The target is the DNA gyrase inhibitory protein from Alteromonadales.

Target sequence: MGIADEQVDIQVKTLYHKRLCKLLSKDGPEPDSLFKTRDTLNNWAVKQGVPQDKQFRLAWCYDNPAVTPVNKCRYEVSIEVNEDMNITEPFSEKEFPEGIYAVIYVKGTPDDITQAQIYLFSCWLPNSGYEPDNLPMLERYLNDVRVDGFLESEIMIKLKPLK

Starting minibinder sequence: MSEREREFAEMYAIFLRFSNVYYNAYKNFVKNTSPDNEEEEKRKYLRKMGELEEEFRRYERKIERLLRRR

Predicted complex (target, then binder):
């Protein structure tokens, strides 16, 4: 059961290099640890004076939960910072690589999001002619689902350039 | 975190888990595919995606029931 492609907002974009500050979640994607990590990074960013509007916040989802126990999966959050920012432990630097990305905007309930994902992975990507590049799954999170009661984010997949 | 906030956090964690499972299934499909086996690999992949969708919806329903007992 899929969504017609005209109803799903998938874009192929060139995105440019960014310097990020990142923080690893202590217990991976477990909900308490995941959101504590997001909150810790957000609080740090506020203290550092990182502009609050139009922030580029990116979650990095490194491992395959189908073969790695969930509590051993790595989950990192990151935020774009300027070149002059001093980054110290527990935070570290990470580079967001320039490249071509498939970007799917999702907003709604879990059911709405599931339908969009199925379309992306079952229909759009296999027929797109693109191959994934060597990055983990990325999510640009645009809201706080705990507060808002719905999810708004961009699933991002780095693509190899077409030949 | 309030009970309502925790419910949404749990549902988000399920979403995140299955997004990553889907993405890795796609990467494996691409890795295993060549011109010689493309049709067979695509059929296998789409069958796998159907199985994953069924698993995800069972898990989602299970979590919702547990959260409602509270």
């Amino acid at each position: 059961m899929g969504i017609a492609d005209e109803q799903v907002d998938i874009q192929v974009k060139t995105l440019y290099h960014k310097r990020l500050c990142k923080l690893l979640s202590k217990d991976g994607p477990e909900p308490d640890s995941l959101f504590k990590t997001r909150d810790t990074l957000n609080n740090w960013a506020v203290k550092q004076g990182v502009p609050q509007d139009k922030q580029f916040r990116l979650a990095w989802c490194y491992d395959n939960p189908a073969v790695t126990p969930v509590n051993k999966c790595r989950y990192e959050v990151s935020i774009e910072v300027n070149e002059d920012m001093n980054i110290t432990e527990p935070f570290s630097e990470k580079e967001f690589p320039e490249g071509i990305y498939a970007v799917i905007y999702v907003k709604g309930t879990p059911d709405d999001i599931t339908q969009a994902q199925i379309y992306l992975f079952s229909c759009w990507l296999p027929n797109s002619g693109y191959e994934p590049d060597n990055l983990p799954m990325l999510e640009r999170y645009l809201n706080d689902v705990r507060v808002d009661g719905f999810l708004e984010s961009e699933i991002m997949i780095k693509l190899k350039p077409l030949k | 975190m309030s009970e309502r906030e925790r419910e949404f956090a749990e549902m988000y964690a399920i979403f995140l888990r299955f997004s990553n499972v889907y993405y890795n299934a796609y990467k494996n499909f691409v890795k295993n595919t060549s011109p010689d086996n493309e049709e067979e690999e695509k059929r296998k992949y789409l069958r796998k995606m159907g199985e994953l969708e069924e698993e995800f919806r069972r898990y989602e329903r299970k979590i919702e029931r547990l959260l409602r007992r509270r």

All structures and binding outcomes described here come from computation, and none has been measured.

Q: What does T33S do in the binder's loop?

A: Computed binding goes down sharply, so the starting design remains the parent, the design that each step builds on and is compared with. Neither threonine nor serine holds a steady contact with the target. The binder's E10 loses touch with target P31, but the contacts do not explain so large a drop.

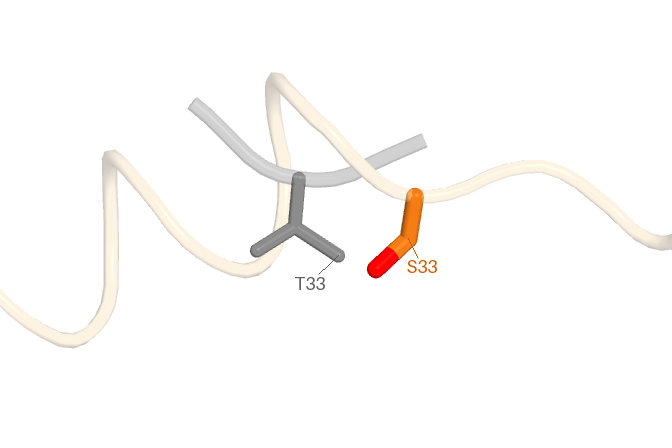
T33S, with no target residue near enough to draw; close-ups show the old side chain in gray, the new in orange and target residues in blue. Only one of the repeated predictions is pictured each time, with dashes for its possible hydrogen bonds; only those that persist from model to model count as bonds in the text.

Q: How does R17I+Y26F+E53Q fare, across both binder helices?

A: It is expected to hurt badly and is dropped. I17 adds target P29 and C73 to arginine's contact with P65, and Q53 stays against target I118. F26 keeps tyrosine's ring contacts but, lacking the hydroxyl, loses the hydrogen bonds to the target backbone at L125 and Y130. No single change can be blamed.

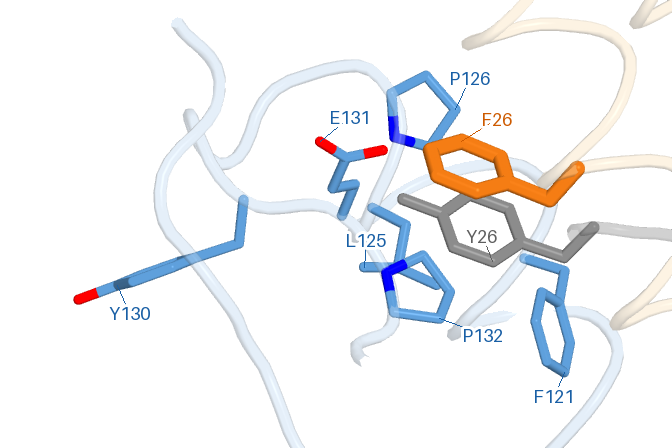
Y26F with target F121, L125, P126, Y130, E131 and P132.

Q: What about A13I, in the first helix?

A: This is expected to reduce affinity greatly, and the parent stays. The binder's alanine lies against target P31, whereas with isoleucine the complex cannot be modelled with confidence. A bulky, branched side chain may not fit this spot.

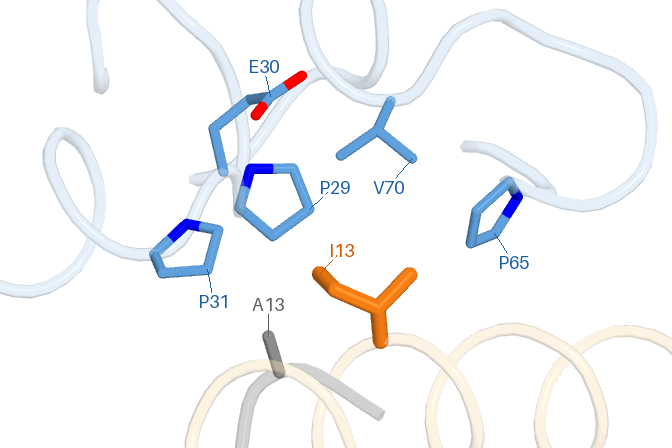
A13I with target P29, E30, P31, P65 and V70.

Q: What follows from R17K+S19G, further along that helix?

A: A steep fall in computed binding rules the pair out. K17 keeps target P65 and adds V70. G19 hydrogen-bonds to target Q117 through its backbone but gives up serine's contact with M137. Glycine also tends to destabilize helices, making it a plausible, though untested, cause.

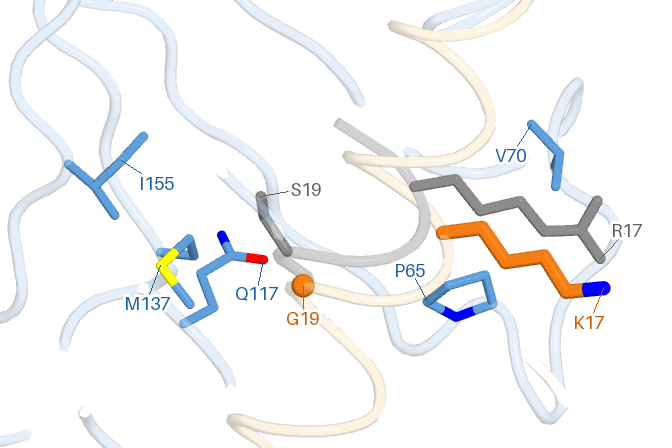
S19G and R17K with target P65, V70, Q117, M137 and I155.

Q: And R17K+Y26F+K31A, all in the first helix?

A: Computed binding goes up, and this design becomes the parent. K17 retains target P65. F26 loses the backbone hydrogen bonds but still rests against target L125, P126 and P132, while position 31 has no steady contact before or after. The binder's N20, Y23 and K42 gain target C61, P132 and P126, respectively. Credit cannot be divided, but neither R17K nor Y26F is harmful in every setting, which points suspicion at their earlier companions.

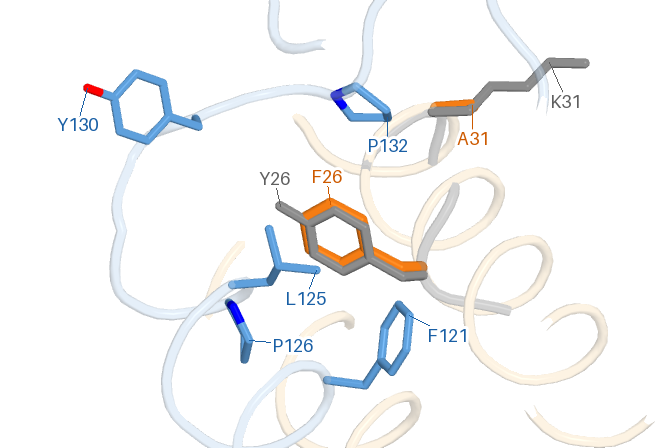
Y26F and K31A with target F121, L125, P126, Y130 and P132.

Q: What happens with F8M+E60A, one change in each helix?

A: Computed binding is essentially unchanged, and the parent is kept. Methionine covers target V145 and G149 as phenylalanine does. A60 gives up a hydrogen bond to the backbone of target D111, but also removes a negative charge beside that acidic residue. These effects may cancel.

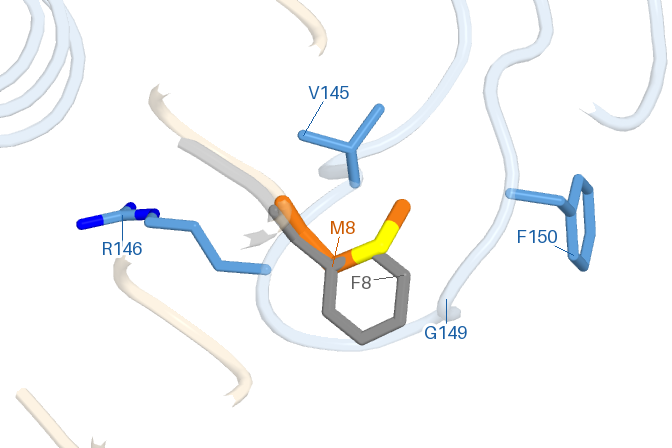
F8M with target V145, R146, G149 and F150.

Q: How does the binder respond to L16M+F26I?

A: The pair is expected to hurt severely and is discarded. In the parent, L16 meets target C61 and Y75, and F26 meets L125, P126 and P132. The variant yields no reliable bound structure. Both replacements are hydrophobic, so shape may matter at one or both sites.

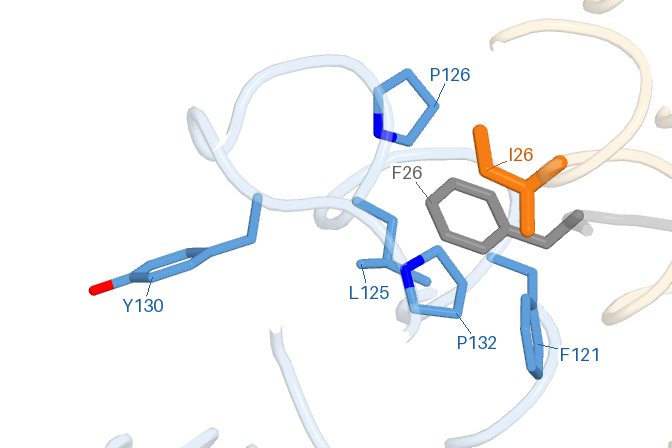
F26I with target F121, L125, P126, Y130 and P132.

Q: What comes of E10D+F18Y?

A: Computed binding drops a long way, so neither is kept. The binder's E10 only grazes target P31, as F18 does Q117, yet the variant's placement is uncertain. Such faint contacts do not explain the result, though aspartate's poorer fit in helices could contribute.

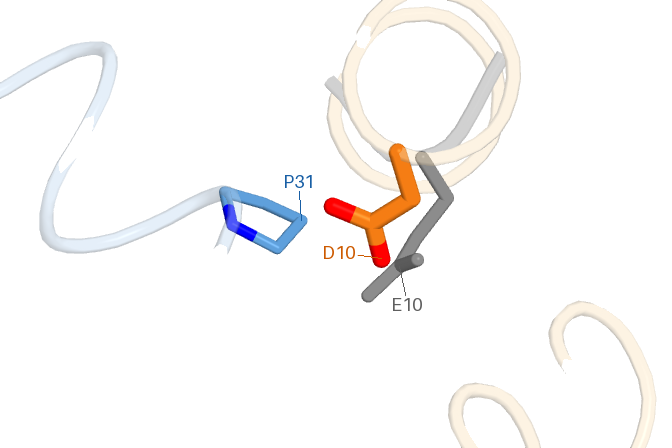
E10D with target P31.

Q: Where does F15I+N24D+E60V lead?

A: It is expected to reduce affinity substantially and is set aside. F15 reaches target I113, Q117, L151 and I155, while the shorter isoleucine meets only P110 and I113. D24 gains a hydrogen bond to target N64, and V60 loses glutamate's hold on P110 and D111. Since E60A was tolerated in its pair, the poorly filled hydrophobic site at 15 is a likelier cause.

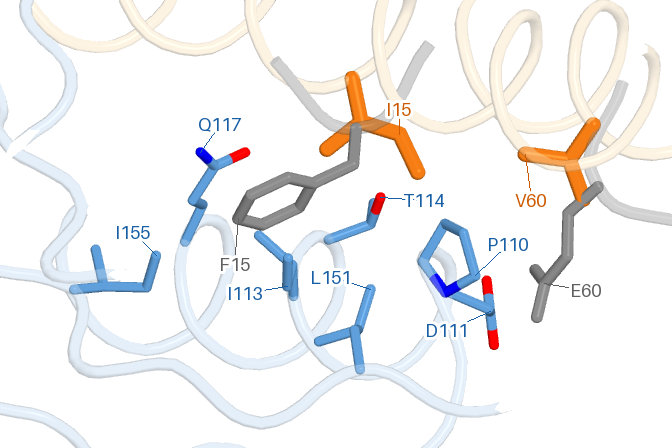
F15I and E60V with target P110, D111, I113, T114, Q117, L151 and I155.

Q: What is the effect of V21L alone?

A: Leucine is expected to enhance affinity and is carried forward. It touches target P65 and A66, just as valine does. Elsewhere, the binder's Y12 gains a hydrogen bond to target Y75, and F15 gains E139 while losing Q117. Leucine's longer reach and greater liking for helices may seat the binder better against this target loop.

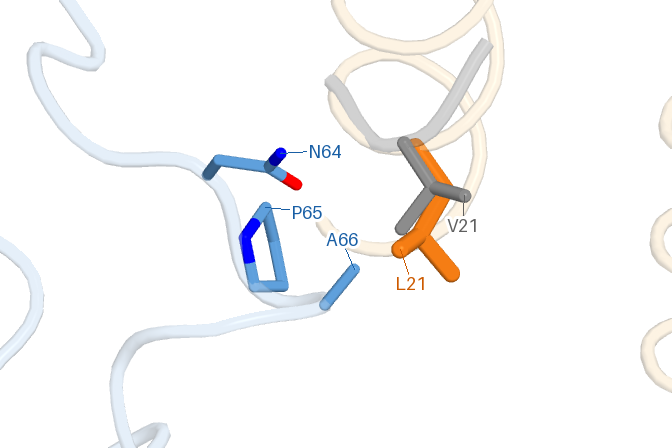
V21L with target N64, P65 and A66.

Q: What if three binder aromatics are replaced, in Y12M+F15I+Y22I?

A: Computed binding goes down heavily, and the parent stands. M12 keeps some hydrophobic contact but loses tyrosine's hydrogen bonds to target R38, Y75 and E139. I15 retains only target P110, and I22 keeps F121 while losing Q117 and I118. Each site is less well covered, so the cost may be shared.

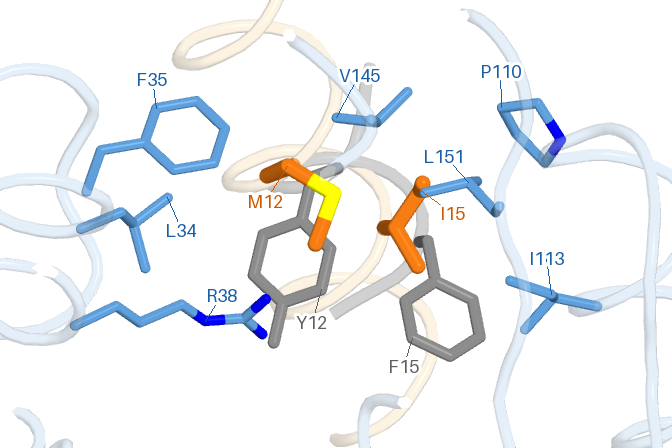
Y12M and F15I with target L34, F35, R38, P110, I113, V145 and L151.

Q: How does Y23D+L46I+E60F turn out?

A: The set is expected to hurt greatly and goes no further. Y23 lies among target F121, P132, P136, M137 and I157 and hydrogen-bonds to the L135 backbone. Aspartate, short and charged, keeps only F121. I46 scarcely reaches target S122, F60 touches D111 without glutamate's hydrogen bond, and the binder shifts. Losing the ring from a nonpolar pocket is probably costly, though not isolated here.

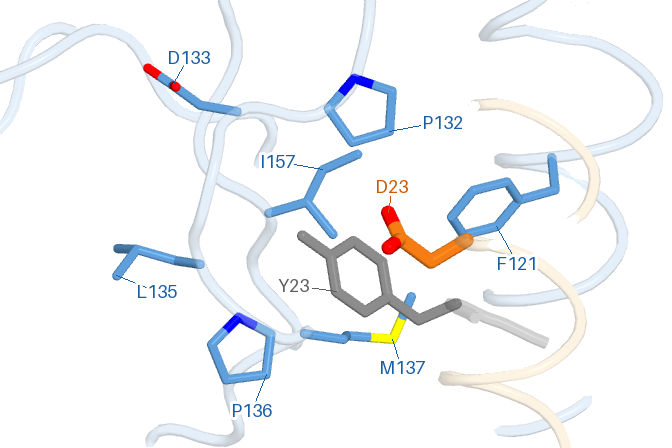
Y23D with target F121, P132, D133, L135, P136, M137 and I157.

Q: What does V30K+F56N do?

A: The pair is expected to help, and it gives the new parent. K30 keeps valine's contacts with target E131 and P132; its positive charge may suit the glutamate, although no salt bridge appears. N56 trades phenylalanine's contacts with target P110, D111 and T114 for a hydrogen bond to Q117, while the binder's E60 and E64 settle against P110. Either change could be responsible.

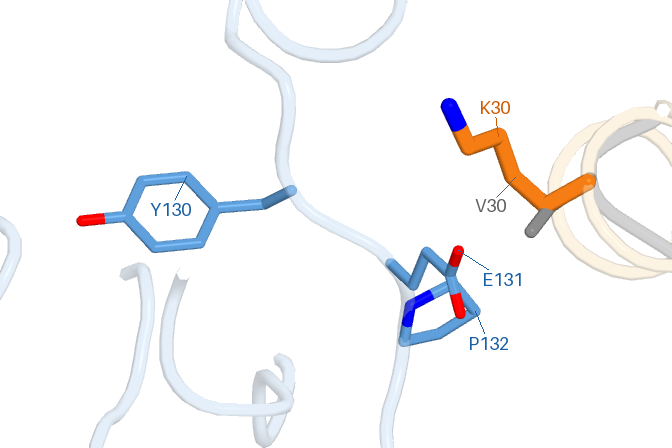
V30K with target Y130, E131 and P132.

Q: What about Y23I by itself?

A: A large drop in computed binding keeps tyrosine in place. Isoleucine holds only target F121, losing the rest of the pocket and the hydrogen bond to the L135 backbone. As a lone change, it suggests that hydrophobic character is not enough: the site appears to need tyrosine's length, ring or hydroxyl.

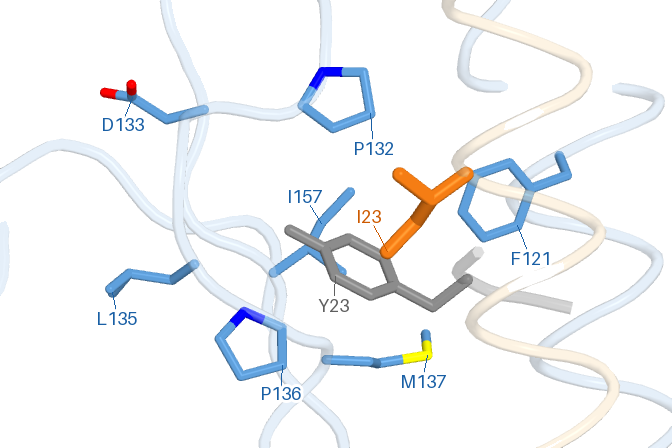
Y23I with target F121, P132, D133, L135, P136, M137 and I157.

Q: How does Y12W+Y23N+I63V compare with the parent?

A: It is expected to reduce affinity by a wide margin and is not adopted. W12 touches target L34, Y75 and E139 but loses tyrosine's hydrogen bonds. N23 merely brushes target F121 and P132, V63 loses a faint contact with P110, and the binder moves. Given the previous step, removing Y23 could suffice to explain this.

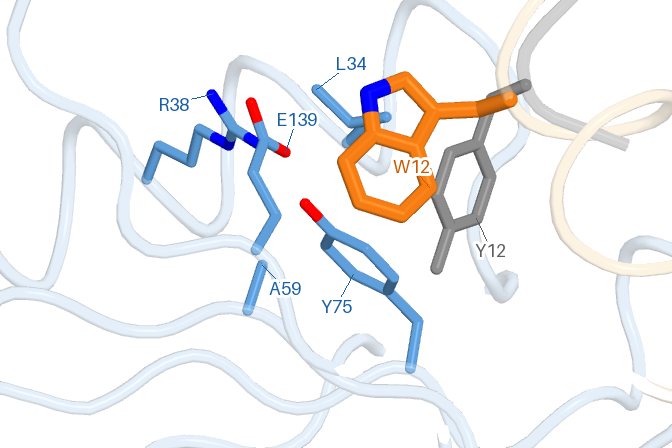
Y12W with target L34, R38, A59, Y75 and E139, the old binder overlaid on the new pose.

Q: What does A13I do in the current parent?

A: Computed binding goes down, though less steeply than before, and alanine stays. A13 now only skims target P31. Isoleucine reaches target P65 and V70, but the binder shifts and its R6 loses a salt bridge to target D32. Both attempts suggest that this bulk disturbs how the helix sits.

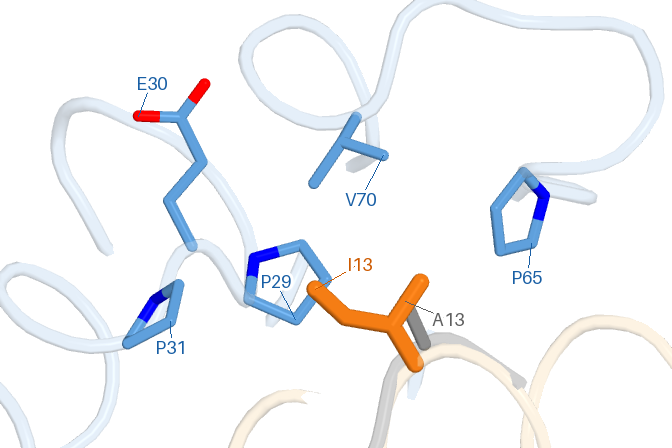
A13I with target P29, E30, P31, P65 and V70, the old binder overlaid on the new pose.

Q: And N56Q+R57L, in the second helix?

A: These changes are expected to hurt and are left out. Q56 preserves the hydrogen bond to target Q117 and adds contact with T114. L57 loses arginine's salt bridge to target D111 and its contact with T114. The missing charge pair is the more apparent explanation, but the changes are not tested separately.

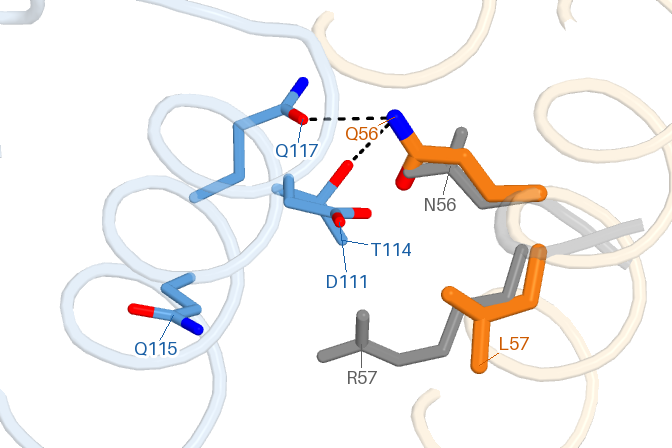
N56Q and R57L with target D111, T114, Q115 and Q117.

Q: What results from A9V+Y12R+L16F?

A: Computed binding falls far below the parent's, and the set is rejected. V9 adds target P31 to F35. R12 forms a salt bridge with target E139, but sits near the like-charged R38 and loses F35, Y75 and L151. F16 keeps target C61 and exchanges Y75 for A59 and W60. The salt bridge may be poor compensation for tyrosine's broad fit.

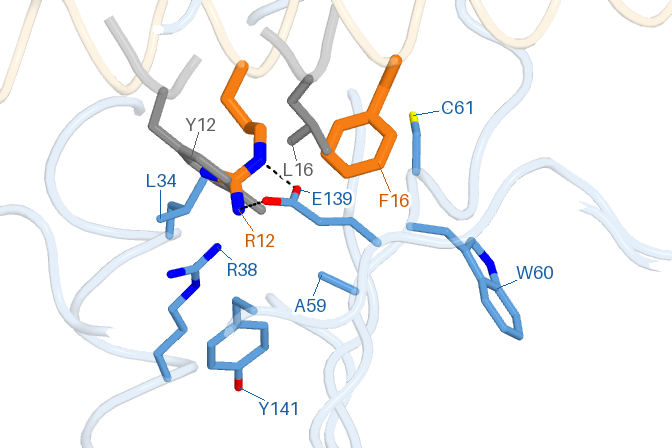
Y12R and L16F with target L34, R38, A59, W60, C61, E139 and Y141.

The best design overall carries R17K+V21L+Y26F+V30K+K31A+F56N. Its interface is modelled with confidence, and its computed binding is far above that of the start.

Final sequence: MSEREREFAEMYAIFLKFSNLYYNAFKNFKANTSPDNEEEEKRKYLRKMGELEEENRRYERKIERLLRRR

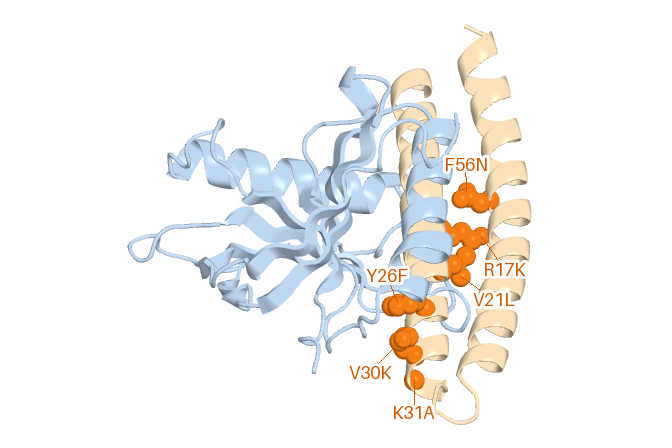
The whole final complex, with the target in pale blue, the binder in pale orange and side chains that differ from the start as orange spheres.

For this target, the predictions favor a first helix that presents large, well-fitted side chains. The clearest case is binder Y23, filling the pocket around target F121, P136 and M137 and bonding to the L135 backbone. Evidence from combined changes also favors Y12, which pairs hydrophobic contact with hydrogen bonds to target Y75 and E139, and F15, against target I113, L151 and I155. The same caveat applies to keeping binder L16 by target C61 and Y75, Y22 by F121, and an aromatic ring at 26 by L125 and P132, where the hydroxyl seems dispensable.

At binder position 21, leucine is preferred to valine beside target P65 and A66, while position 13 does better with alanine than isoleucine. More tentatively, the predictions favor polar support from binder S19 and N56 at target Q117, R57 at D111, and K30 near E131.

The models argue against shrinking the central aromatics, adding bulk at 13 and, less firmly, putting charge at 12 or 23 or glycine at 19. They also caution against assuming that a conservative change away from the interface is harmless, as T33S illustrates.